The starting design is a 113-residue nanobody (VHH) that sits against a DUF1971 domain-containing protein from Fusobacterium, covering part of its strands and a neighbouring helix with all three CDR loops and some of the framework. All structures and outcomes described here are computed predictions, and none has been tested experimentally.

Target sequence: MFQSEQLPVNLKKIGETPIMSEKDILKEIVESHTSPKGKYGYLVIIEGTADFVWEDEPDKIYTADKHHPIVIFPERKHHVIITGPVKLKVEFYSDNIEFLSPDIEASASEVTAEKIKEKIDKGEA

Starting nanobody: QVQLQESGGGLVQPGGSLRLSCAASGTITSDTSMGWYRQAPGKERELVASIFPGDFTGYAESVEGRFTISRDNVKNTLYLQMNSLKPEDTAMYYCRDDLEDSWGQGTQVTVSS

Here is the predicted structure of the unmutated complex.
């Protein structure tokens, strides 16, 4: 099945893997792991297909292809299944509030205010 | 915008160790995606190790367990600790900033008896 999620519009791109194939993909990208708090992955297929699985929903297999990337949510354990020839990359995005644009502030400012309050509460200094 | 300078290469015997450094300048911020690559004569440049946001790391199978990528965000420096070096590790080693698609000029590592 295809994922129906979209990347949030207020994230900042902070990096990406090289384009990798079934022959040289990093095992740590494929093997079960979790994205850090506040960090999103975006599995982008350049050529071919791959499968994606959330560890908390092991019976749901998402297919990724050129037109169907995968949004990888923070703190959710997952793995990728290489089913054949593929070229892919993973883009990395941060929800760091200092990168929010003013044009999105009306709808995203409520989320931003909550994150600022949470950081202040945790800092206590 | 980002300038990268590798250092720490050299000649070492099999089983030895080296630590490569990549000094970064410009607008690099902490918690970004960077990597080490290598190119041996007659071969394509290959990924050796990557460090991703949240200090999540990945390694080529040929170096896993022997190499360790790390960074010092205060010094803006990426490191590659290379242990148990083999002749097959002989290559020019390059640092890359994945976001800016910037490369250093490389540092030569030669493992020979």
């Amino acid at each position: 099945m295809f994922q129906s999620e979209q990347l949030p519009v207020n994230l900042k791109k902070i990096g990406e893997t090289p384009i990798m194939s079934e022959k040289d993909i990093l095992k740590e990208i494929v093997e079960s792991h979790t994205s850090p708090k506040g960090k999103y992955g975006y599995l982008v297929i350049i050529e071919g297909t791959a499968d994606f699985v959330w560890e908390d929903e092991p019976d749901k297999i998402y297919t990724a292809d050129k037109h169907h990337p995968i949004v990888i949510f923070p703190e959710r354990k997952h793995h990728v299944i290489i089913t054949g020839p593929v070229k892919l990359k993973v883009e990395f995005y941060s929800d760091n509030i200092e990168f929010l644009s003013p044009d999105i502030e009306a709808s995203a400012s409520e989320v931003t205010a909550e994150k600022i309050k949470e950081k202040i509460d945790k800092g206590e200094a | 915008q980002v300038q990268l300078q590798e250092s720490g290469g050299g000649l070492v015997q099999p089983g030895g160790s080296l630590r490569l450094s990549c000094a970064a300048s410009g607008t690099i911020t902490s918690d970004t995606s960077m990597g080490w690559y290598r190119q041996a004569p007659g071969k394509e440049r290959e990924l050796v190790a990557s460090i991703f946001p949240g200090d999540f790391t990945g390694y080529a199978e040929s170096v896993e367990g022997r190499f360790t990528i790390s960074r010092d965000n205060v010094k803006n420096t990426l490191y590659l600790q290379m242990n148990s070096l083999k002749p097959e590790d002989t290559a020019m080693y390059y640092c890359r900033d994945d976001l800016e698609d910037s490369w250093g000029q490389g540092t030569q590592v030669t493992v020979s008896s």

Residues are numbered sequentially along each chain, not by an antibody scheme. In the binder's CDR2, Phe52 lies against target Thr17, Leu26 and Phe92, Pro53 against Ile14, Lys39 and Phe92, and Phe56 against Glu28 and His33, while the Tyr59 backbone hydrogen-bonds to target Glu28. In CDR1, Asp31 forms a salt bridge with target Lys39, and Ser33 hydrogen-bonds to the backbone of target Glu16. Leu99 of CDR3 rests along the target strand from Lys13 to Gly15. From the framework, Leu47 meets target Pro18 and Leu26, and Glu64 pairs with target Lys27, close to the like-charged Glu28.

Thr57Lys leaves the modelled interface essentially unchanged, and the starting design remains the parent sequence, the one on which further changes are made. Threonine and lysine at this CDR2 position both only graze target Glu28, so the added positive charge finds no salt bridge.

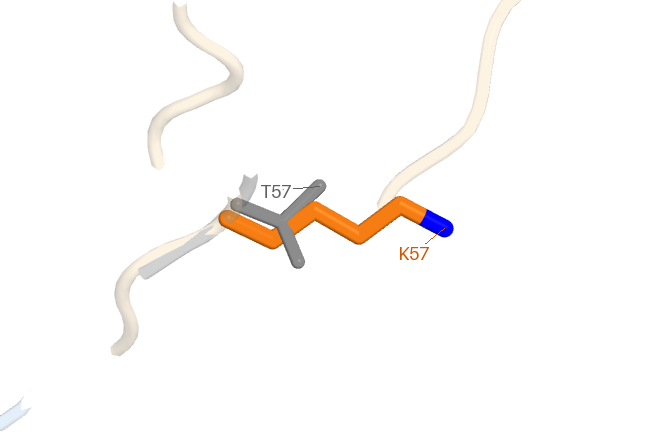
Thr57Lys, with the old side chain in gray and the new in orange; target residues, blue in the close-ups, are too distant to be drawn here. Here and below, any dashes link polar atoms that lie close in one sampled model; the text follows the consensus of the predictions, so the two can differ.

With Gly54Thr, the modelled interface deteriorates sharply. Gly54 of CDR2 makes only slight contact with Pro36 in a target loop, and the variant cannot be placed reliably on the target. Threonine branches right next to the backbone, which may suit this part of CDR2 poorly.

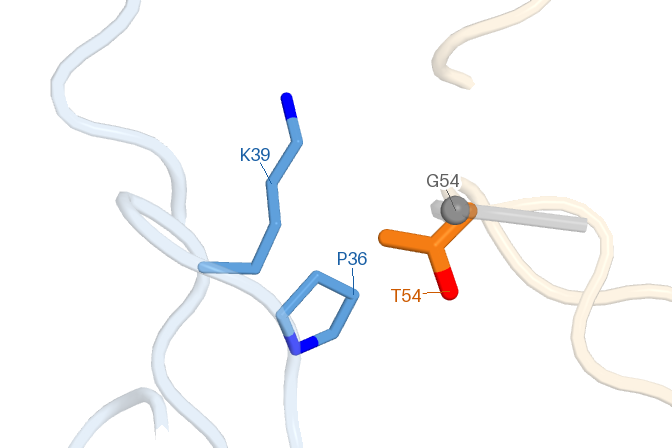
Gly54Thr beside target Pro36 and Lys39.

Leu99Ile also causes a large deterioration. The leucine lies along target Lys13, Ile14 and Gly15, whereas the isoleucine variant has no dependable binding mode. The two side chains are alike in size and hydrophobicity, which suggests that the fit against this strand depends on shape.

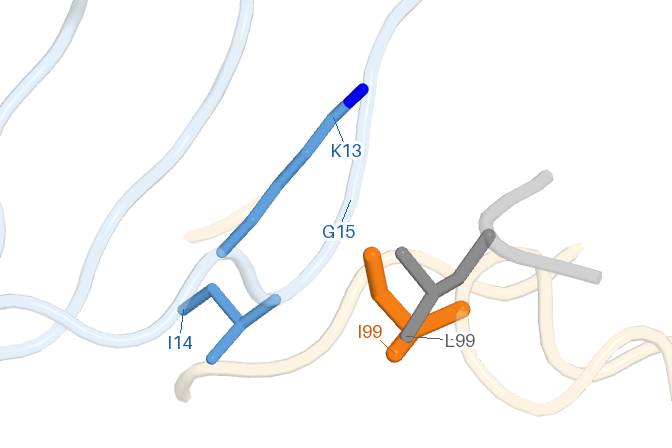
Leu99Ile with target Lys13, Ile14 and Gly15.

The modelled interface deteriorates severely with Gly58Asn. Gly58 of CDR2 brushes target Leu26 and Glu28, and with asparagine the binder's placement becomes uncertain. The binder backbone runs close to the target here, probably leaving little room for a side chain.

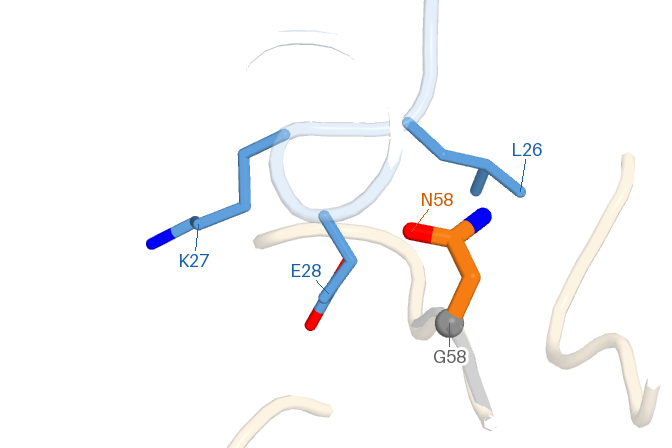
Gly58Asn, laid onto the parent's pose, with target Leu26, Lys27 and Glu28.

Thr57Lys/Asp98Tyr improves the modelled interface greatly and becomes the parent sequence. In CDR3, Asp98 hardly reaches target Glu16, whereas Tyr98 lies against both Glu16 and Pro18. The binder shifts, bringing its Asp31 onto target Ile14 and its Phe52 onto target Pro18, while its Ser33 loses the hydrogen bond to the target backbone. Lys57 still only skims target Glu28 and makes no difference alone, so the tyrosine is the likelier source of the gain. It replaces a negative charge near a glutamate with a ring well suited to lying against proline.

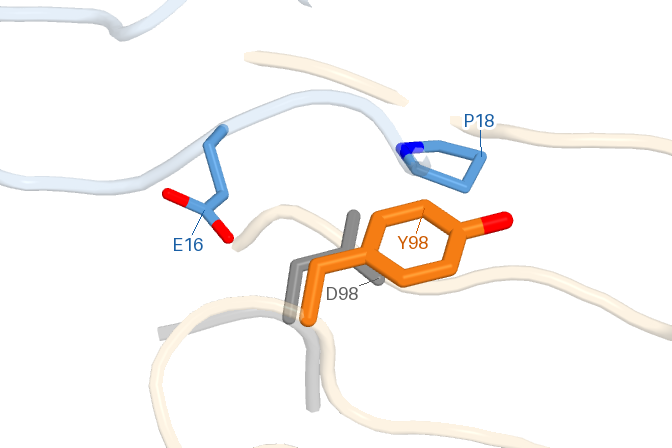
Asp98Tyr with target Glu16 and Pro18.

On this new parent, Pro53Leu makes the modelled interface deteriorate markedly. Leucine keeps the proline's contacts with target Ile14 and Phe92, although binder Leu99 loses target Lys13. That small difference hardly explains so large an effect; the proline ring may be needed to hold CDR2 in shape.

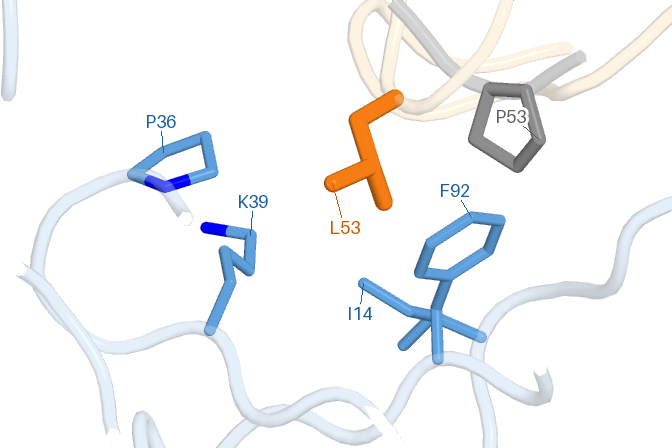
Pro53Leu among target Ile14, Pro36, Lys39 and Phe92.

A large deterioration follows Phe52Tyr/Tyr98Gln. Position 52 keeps target Thr17, Leu26 and Phe92 but trades Pro18 for Glu16. Gln98 also gives up Pro18, lying against target Gly15 and Glu16 and hydrogen-bonding to the latter's backbone. The binder moves, so that its Thr27 and Ile28 meet target Phe99 and Leu100 respectively, and its Ser33 forms a backbone-to-backbone hydrogen bond with target Ile14. Binder Glu64 is no longer near target Glu28, but binder Asp31 loses both Ile14 and the salt bridge to Lys39. The gains apparently do not offset the losses, and the two changes cannot be separated here.

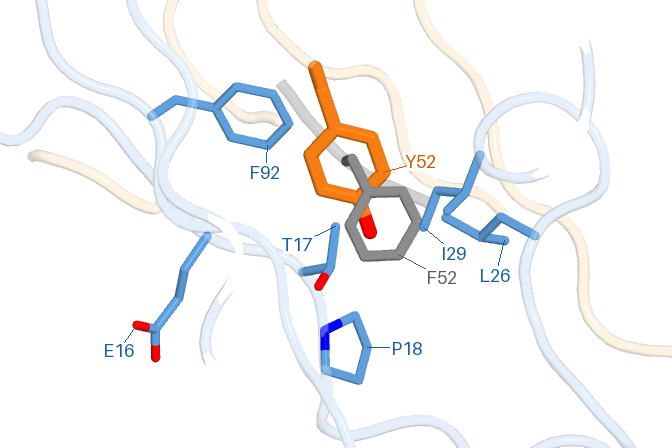
Phe52Tyr with target Glu16, Thr17, Pro18, Leu26, Ile29 and Phe92.

With Arg96Gly, the modelled interface deteriorates. Arg96 of CDR3 only just reaches target Pro18, and glycine makes no lasting contact. Pro18 also exchanges binder Phe52 for Leu47 as a partner. The arginine may matter mainly as a support for its neighbours, or glycine may leave CDR3 too flexible.

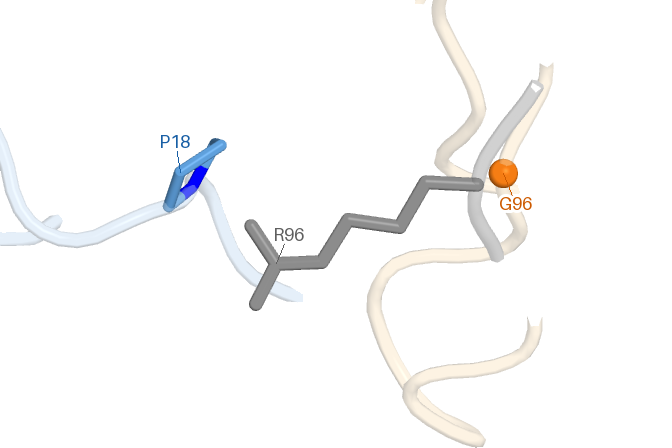
Arg96Gly near target Pro18.

Lys57Thr/Glu100Lys leaves the modelled interface about level, so the parent sequence is kept. Either residue at position 57 has only marginal contact with target Glu28, and neither residue at binder position 100 engages the target steadily. Charge at these peripheral sites seems to matter little.

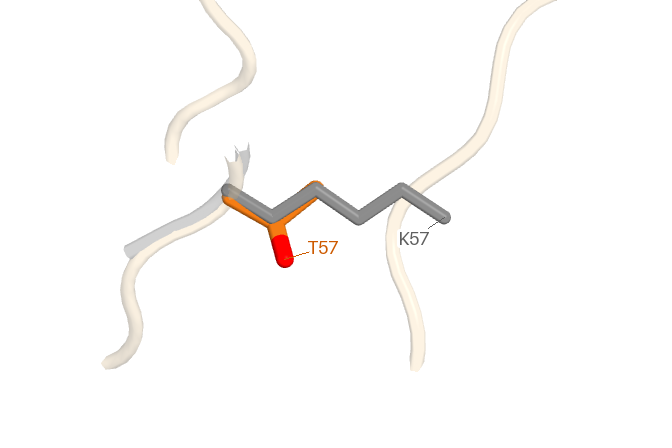
Lys57Thr, with no target residue near enough to be drawn.

Ser33Arg/Leu99Tyr brings a severe deterioration. In the parent, Ser33 sits at the edge of contact with target Gly15, Glu16 and Phe92, and Leu99 covers Lys13 to Gly15; the variant has no well-defined position on the target. Both changes add bulk against the same strand, so crowding is plausible, but either could be responsible.

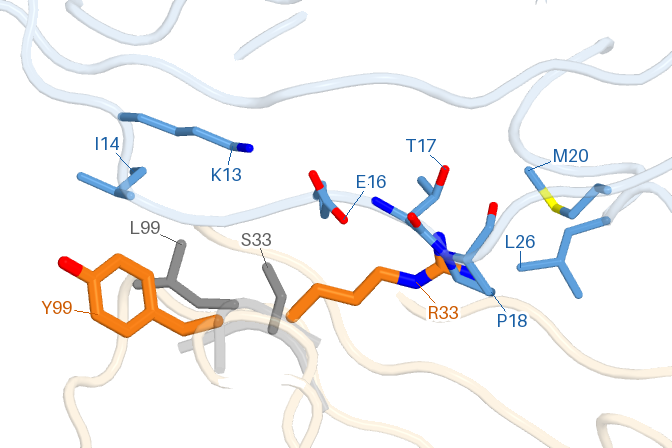
Ser33Arg/Leu99Tyr, laid onto the parent's pose, with target residues including Lys13, Ile14, Glu16 and Pro18.

When Phe52Tyr is made alone, the modelled interface deteriorates. Tyrosine retains target Thr17 and Phe92 but loses Pro18 and Leu26. Its hydroxyl is the only chemical difference, and a polar group is probably hard to accommodate on this largely hydrophobic patch. The loss is smaller than with Phe52Tyr/Tyr98Gln, suggesting that the glutamine adds a cost in that pair.

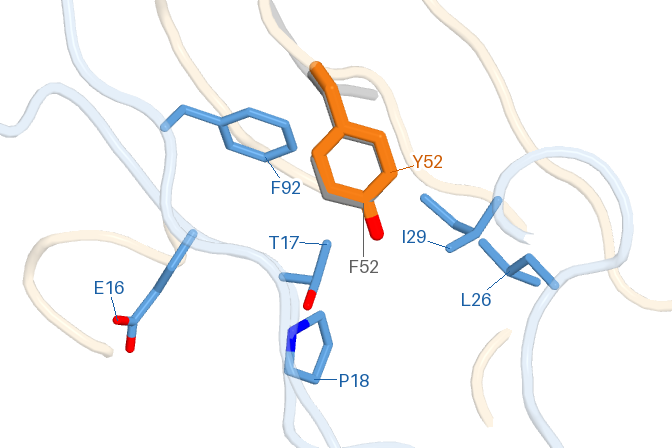
Phe52Tyr amid target Glu16, Thr17, Pro18, Leu26, Ile29 and Phe92.

With Gly54Asp, the modelled interface improves, and the change joins the parent sequence. Where glycine scarcely meets target Pro36, aspartate rests against it and forms a salt bridge with target Lys39, which already pairs with binder Asp31. The position can therefore take a side chain. The contrast with threonine, tried on the starting design, probably reflects aspartate's complementary charge and its lack of a branch next to the backbone.

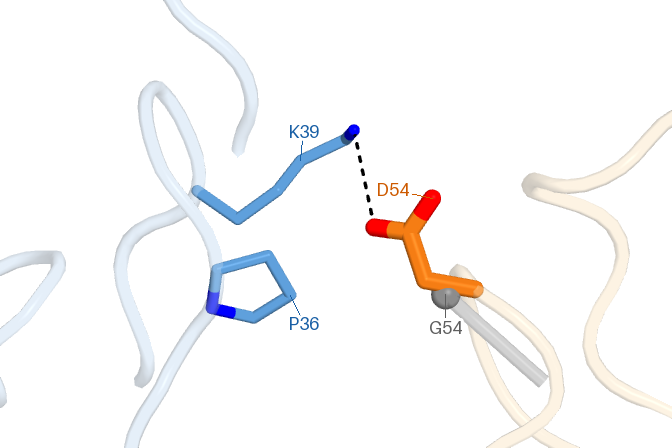
Gly54Asp beside target Pro36 and Lys39.

Against the updated parent, Ser50Asp/Leu99Val produces a steep deterioration. Ser50 of CDR2 lightly contacts target Pro18 and Leu26, and Leu99 now rests on Lys13 and Gly15; no reliable arrangement emerges for the variant. Aspartate would put a charge beside nonpolar residues, and valine is shorter than leucine and branched like isoleucine. Either change, or both, could account for the result.

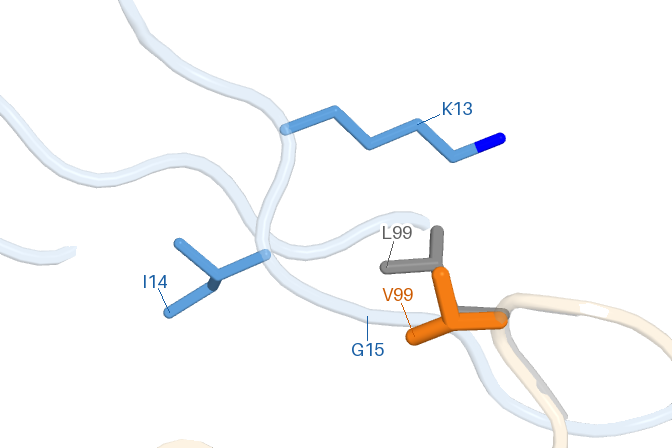
Leu99Val, laid onto the parent's pose, with target Lys13, Ile14 and Gly15.

The modelled interface also deteriorates greatly with Pro53Ala/Tyr98Lys. The parent sets Pro53 against target Ile14 and Phe92, and Tyr98 against Glu16 and Pro18, but the variant's placement is uncertain. Although lysine could in principle pair with Glu16, that evidently does not make up for the combined loss of two rings. Their separate contributions are unresolved.

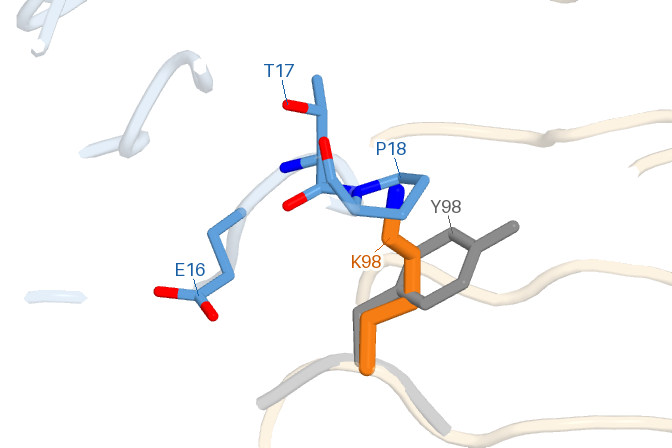
Tyr98Lys, laid onto the parent's pose, with target Glu16, Thr17 and Pro18.

Ser50Tyr makes the modelled interface deteriorate sharply. The small serine just reaches target Pro18 and Leu26, and with tyrosine the binder finds no convincing position. Binder Leu47, Phe52 and Tyr98 already surround that patch, so there is probably no space for another ring.

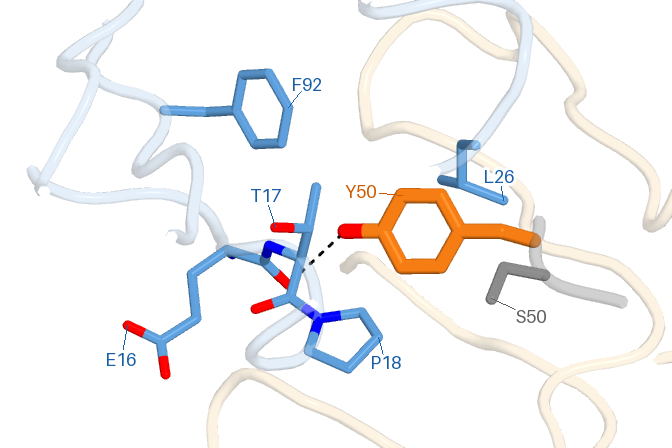
Ser50Tyr with target Glu16, Thr17, Pro18, Leu26 and Phe92.

For Gly58Arg/Tyr98Phe, the deterioration is again large. Gly58 lies close to target Leu26 and Glu28 and Tyr98 covers Glu16 and Pro18, but the variant is placed too uncertainly to show what replaces these contacts. Phenylalanine preserves the ring, whereas arginine adds considerable bulk, making position 58 the likelier cause, though this pair does not isolate it.

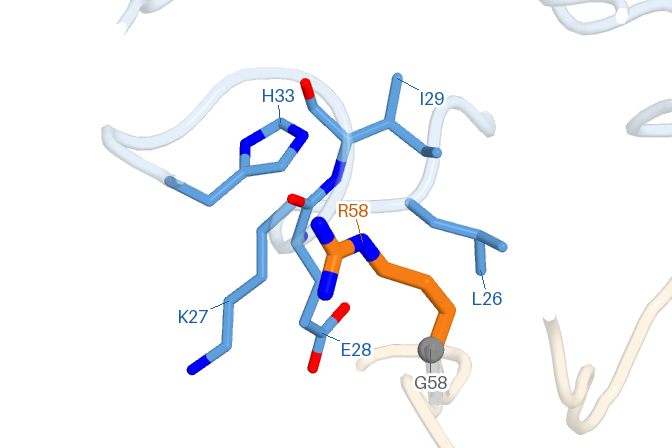
Gly58Arg, laid onto the parent's pose, with target Leu26 to Ile29 and His33.

Gly58Ile alone causes a severe deterioration of the modelled interface. The glycine's light contact with target Leu26 and Glu28 gives way to an ill-defined complex, even though isoleucine is a chemical match for leucine. Variants with polar, charged and hydrophobic residues here all fare badly, which points to a lack of space or a backbone conformation that needs glycine.

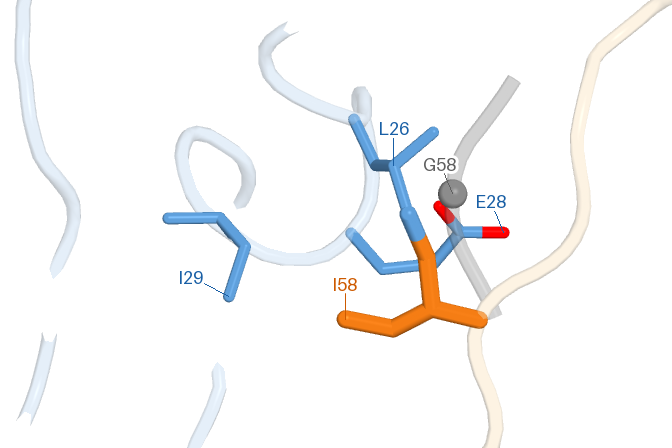
Gly58Ile with target Leu26, Glu28 and Ile29.

With Asp31Trp/Phe56Pro, the modelled interface deteriorates heavily. In the parent, Asp31 contacts target Ile14 and pairs with Lys39, while Phe56 spans Glu28, Ile29 and His33; the variant cannot be positioned with confidence. Tryptophan removes the complementary charge, and proline removes the aromatic surface while constraining the backbone, so both may contribute.

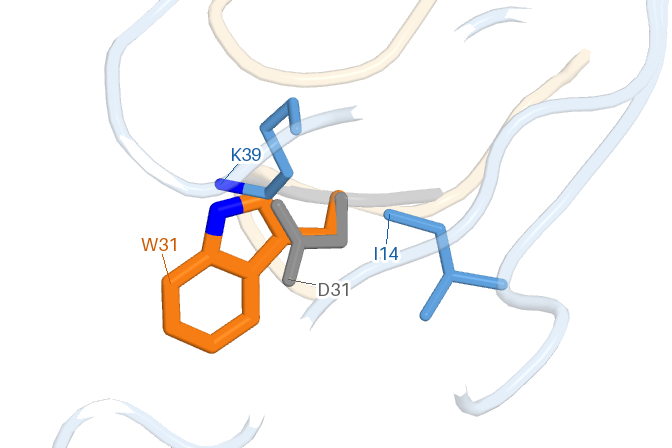
Asp31Trp, laid onto the parent's pose, with target Ile14 and Lys39.

Phe56Met/Tyr98Phe leads to a deterioration as well. Methionine keeps target Glu28 and reaches Phe92 but gives up Ile29 and His33, and binder Leu47 loses target Leu26. Phe98 retains the tyrosine's contacts with Glu16 and Pro18. This suggests that a flexible chain substitutes poorly for the ring at position 56, although a cost from the missing hydroxyl at 98 cannot be excluded.

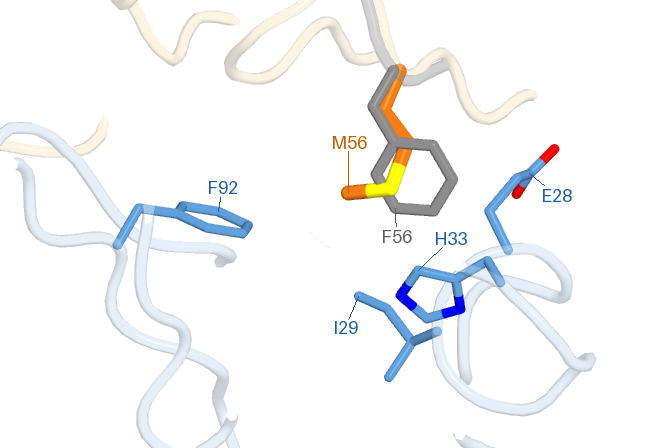
Phe56Met with target Glu28, Ile29, His33 and Phe92.

The best design overall is Gly54Asp/Thr57Lys/Asp98Tyr, whose modelled interface is greatly improved over the start and is predicted with confidence.

Final nanobody: QVQLQESGGGLVQPGGSLRLSCAASGTITSDTSMGWYRQAPGKERELVASIFPDDFKGYAESVEGRFTISRDNVKNTLYLQMNSLKPEDTAMYYCRDYLEDSWGQGTQVTVSS

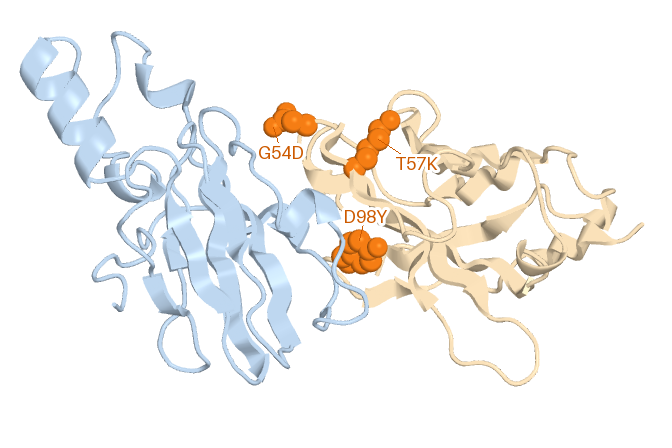
The whole final complex, with the target in pale blue, the binder in pale orange and the side chains that differ from the start as orange spheres.

Against this target, the predictions favor a binder with a nonpolar, ring-rich centre and acidic groups facing the target's Lys27 and Lys39. The centre comprises binder Phe52 on target Thr17, Pro18, Leu26 and Phe92, Pro53 on Ile14 and Phe92, and Phe56 on Glu28, Ile29 and His33, supported by framework Leu47 on Leu26. In CDR3, they favor tyrosine at 98, over target Glu16 and Pro18, and leucine at 99, along the target strand. Binder Asp31 and Asp54 share target Lys39, and binder Glu64, which is never varied, pairs with Lys27. Binder positions 57 and 100 appear tolerant of the changes tried.

The predictions argue against replacing binder Gly58, adding a hydroxyl to Phe52, or introducing a bulky ring at 50, leucine at 53, glycine at 96, or a side chain branched next to the backbone at 54 or 99. Bulk at 33, a negative charge at 50 and loss of Asp31 or Phe56 also look unfavorable, though that evidence comes only from paired changes. Light contact does not always mean spare room: the predictions favor growth at 54 and 98, where the new side chain complements the target, and small residues at 50 and 58.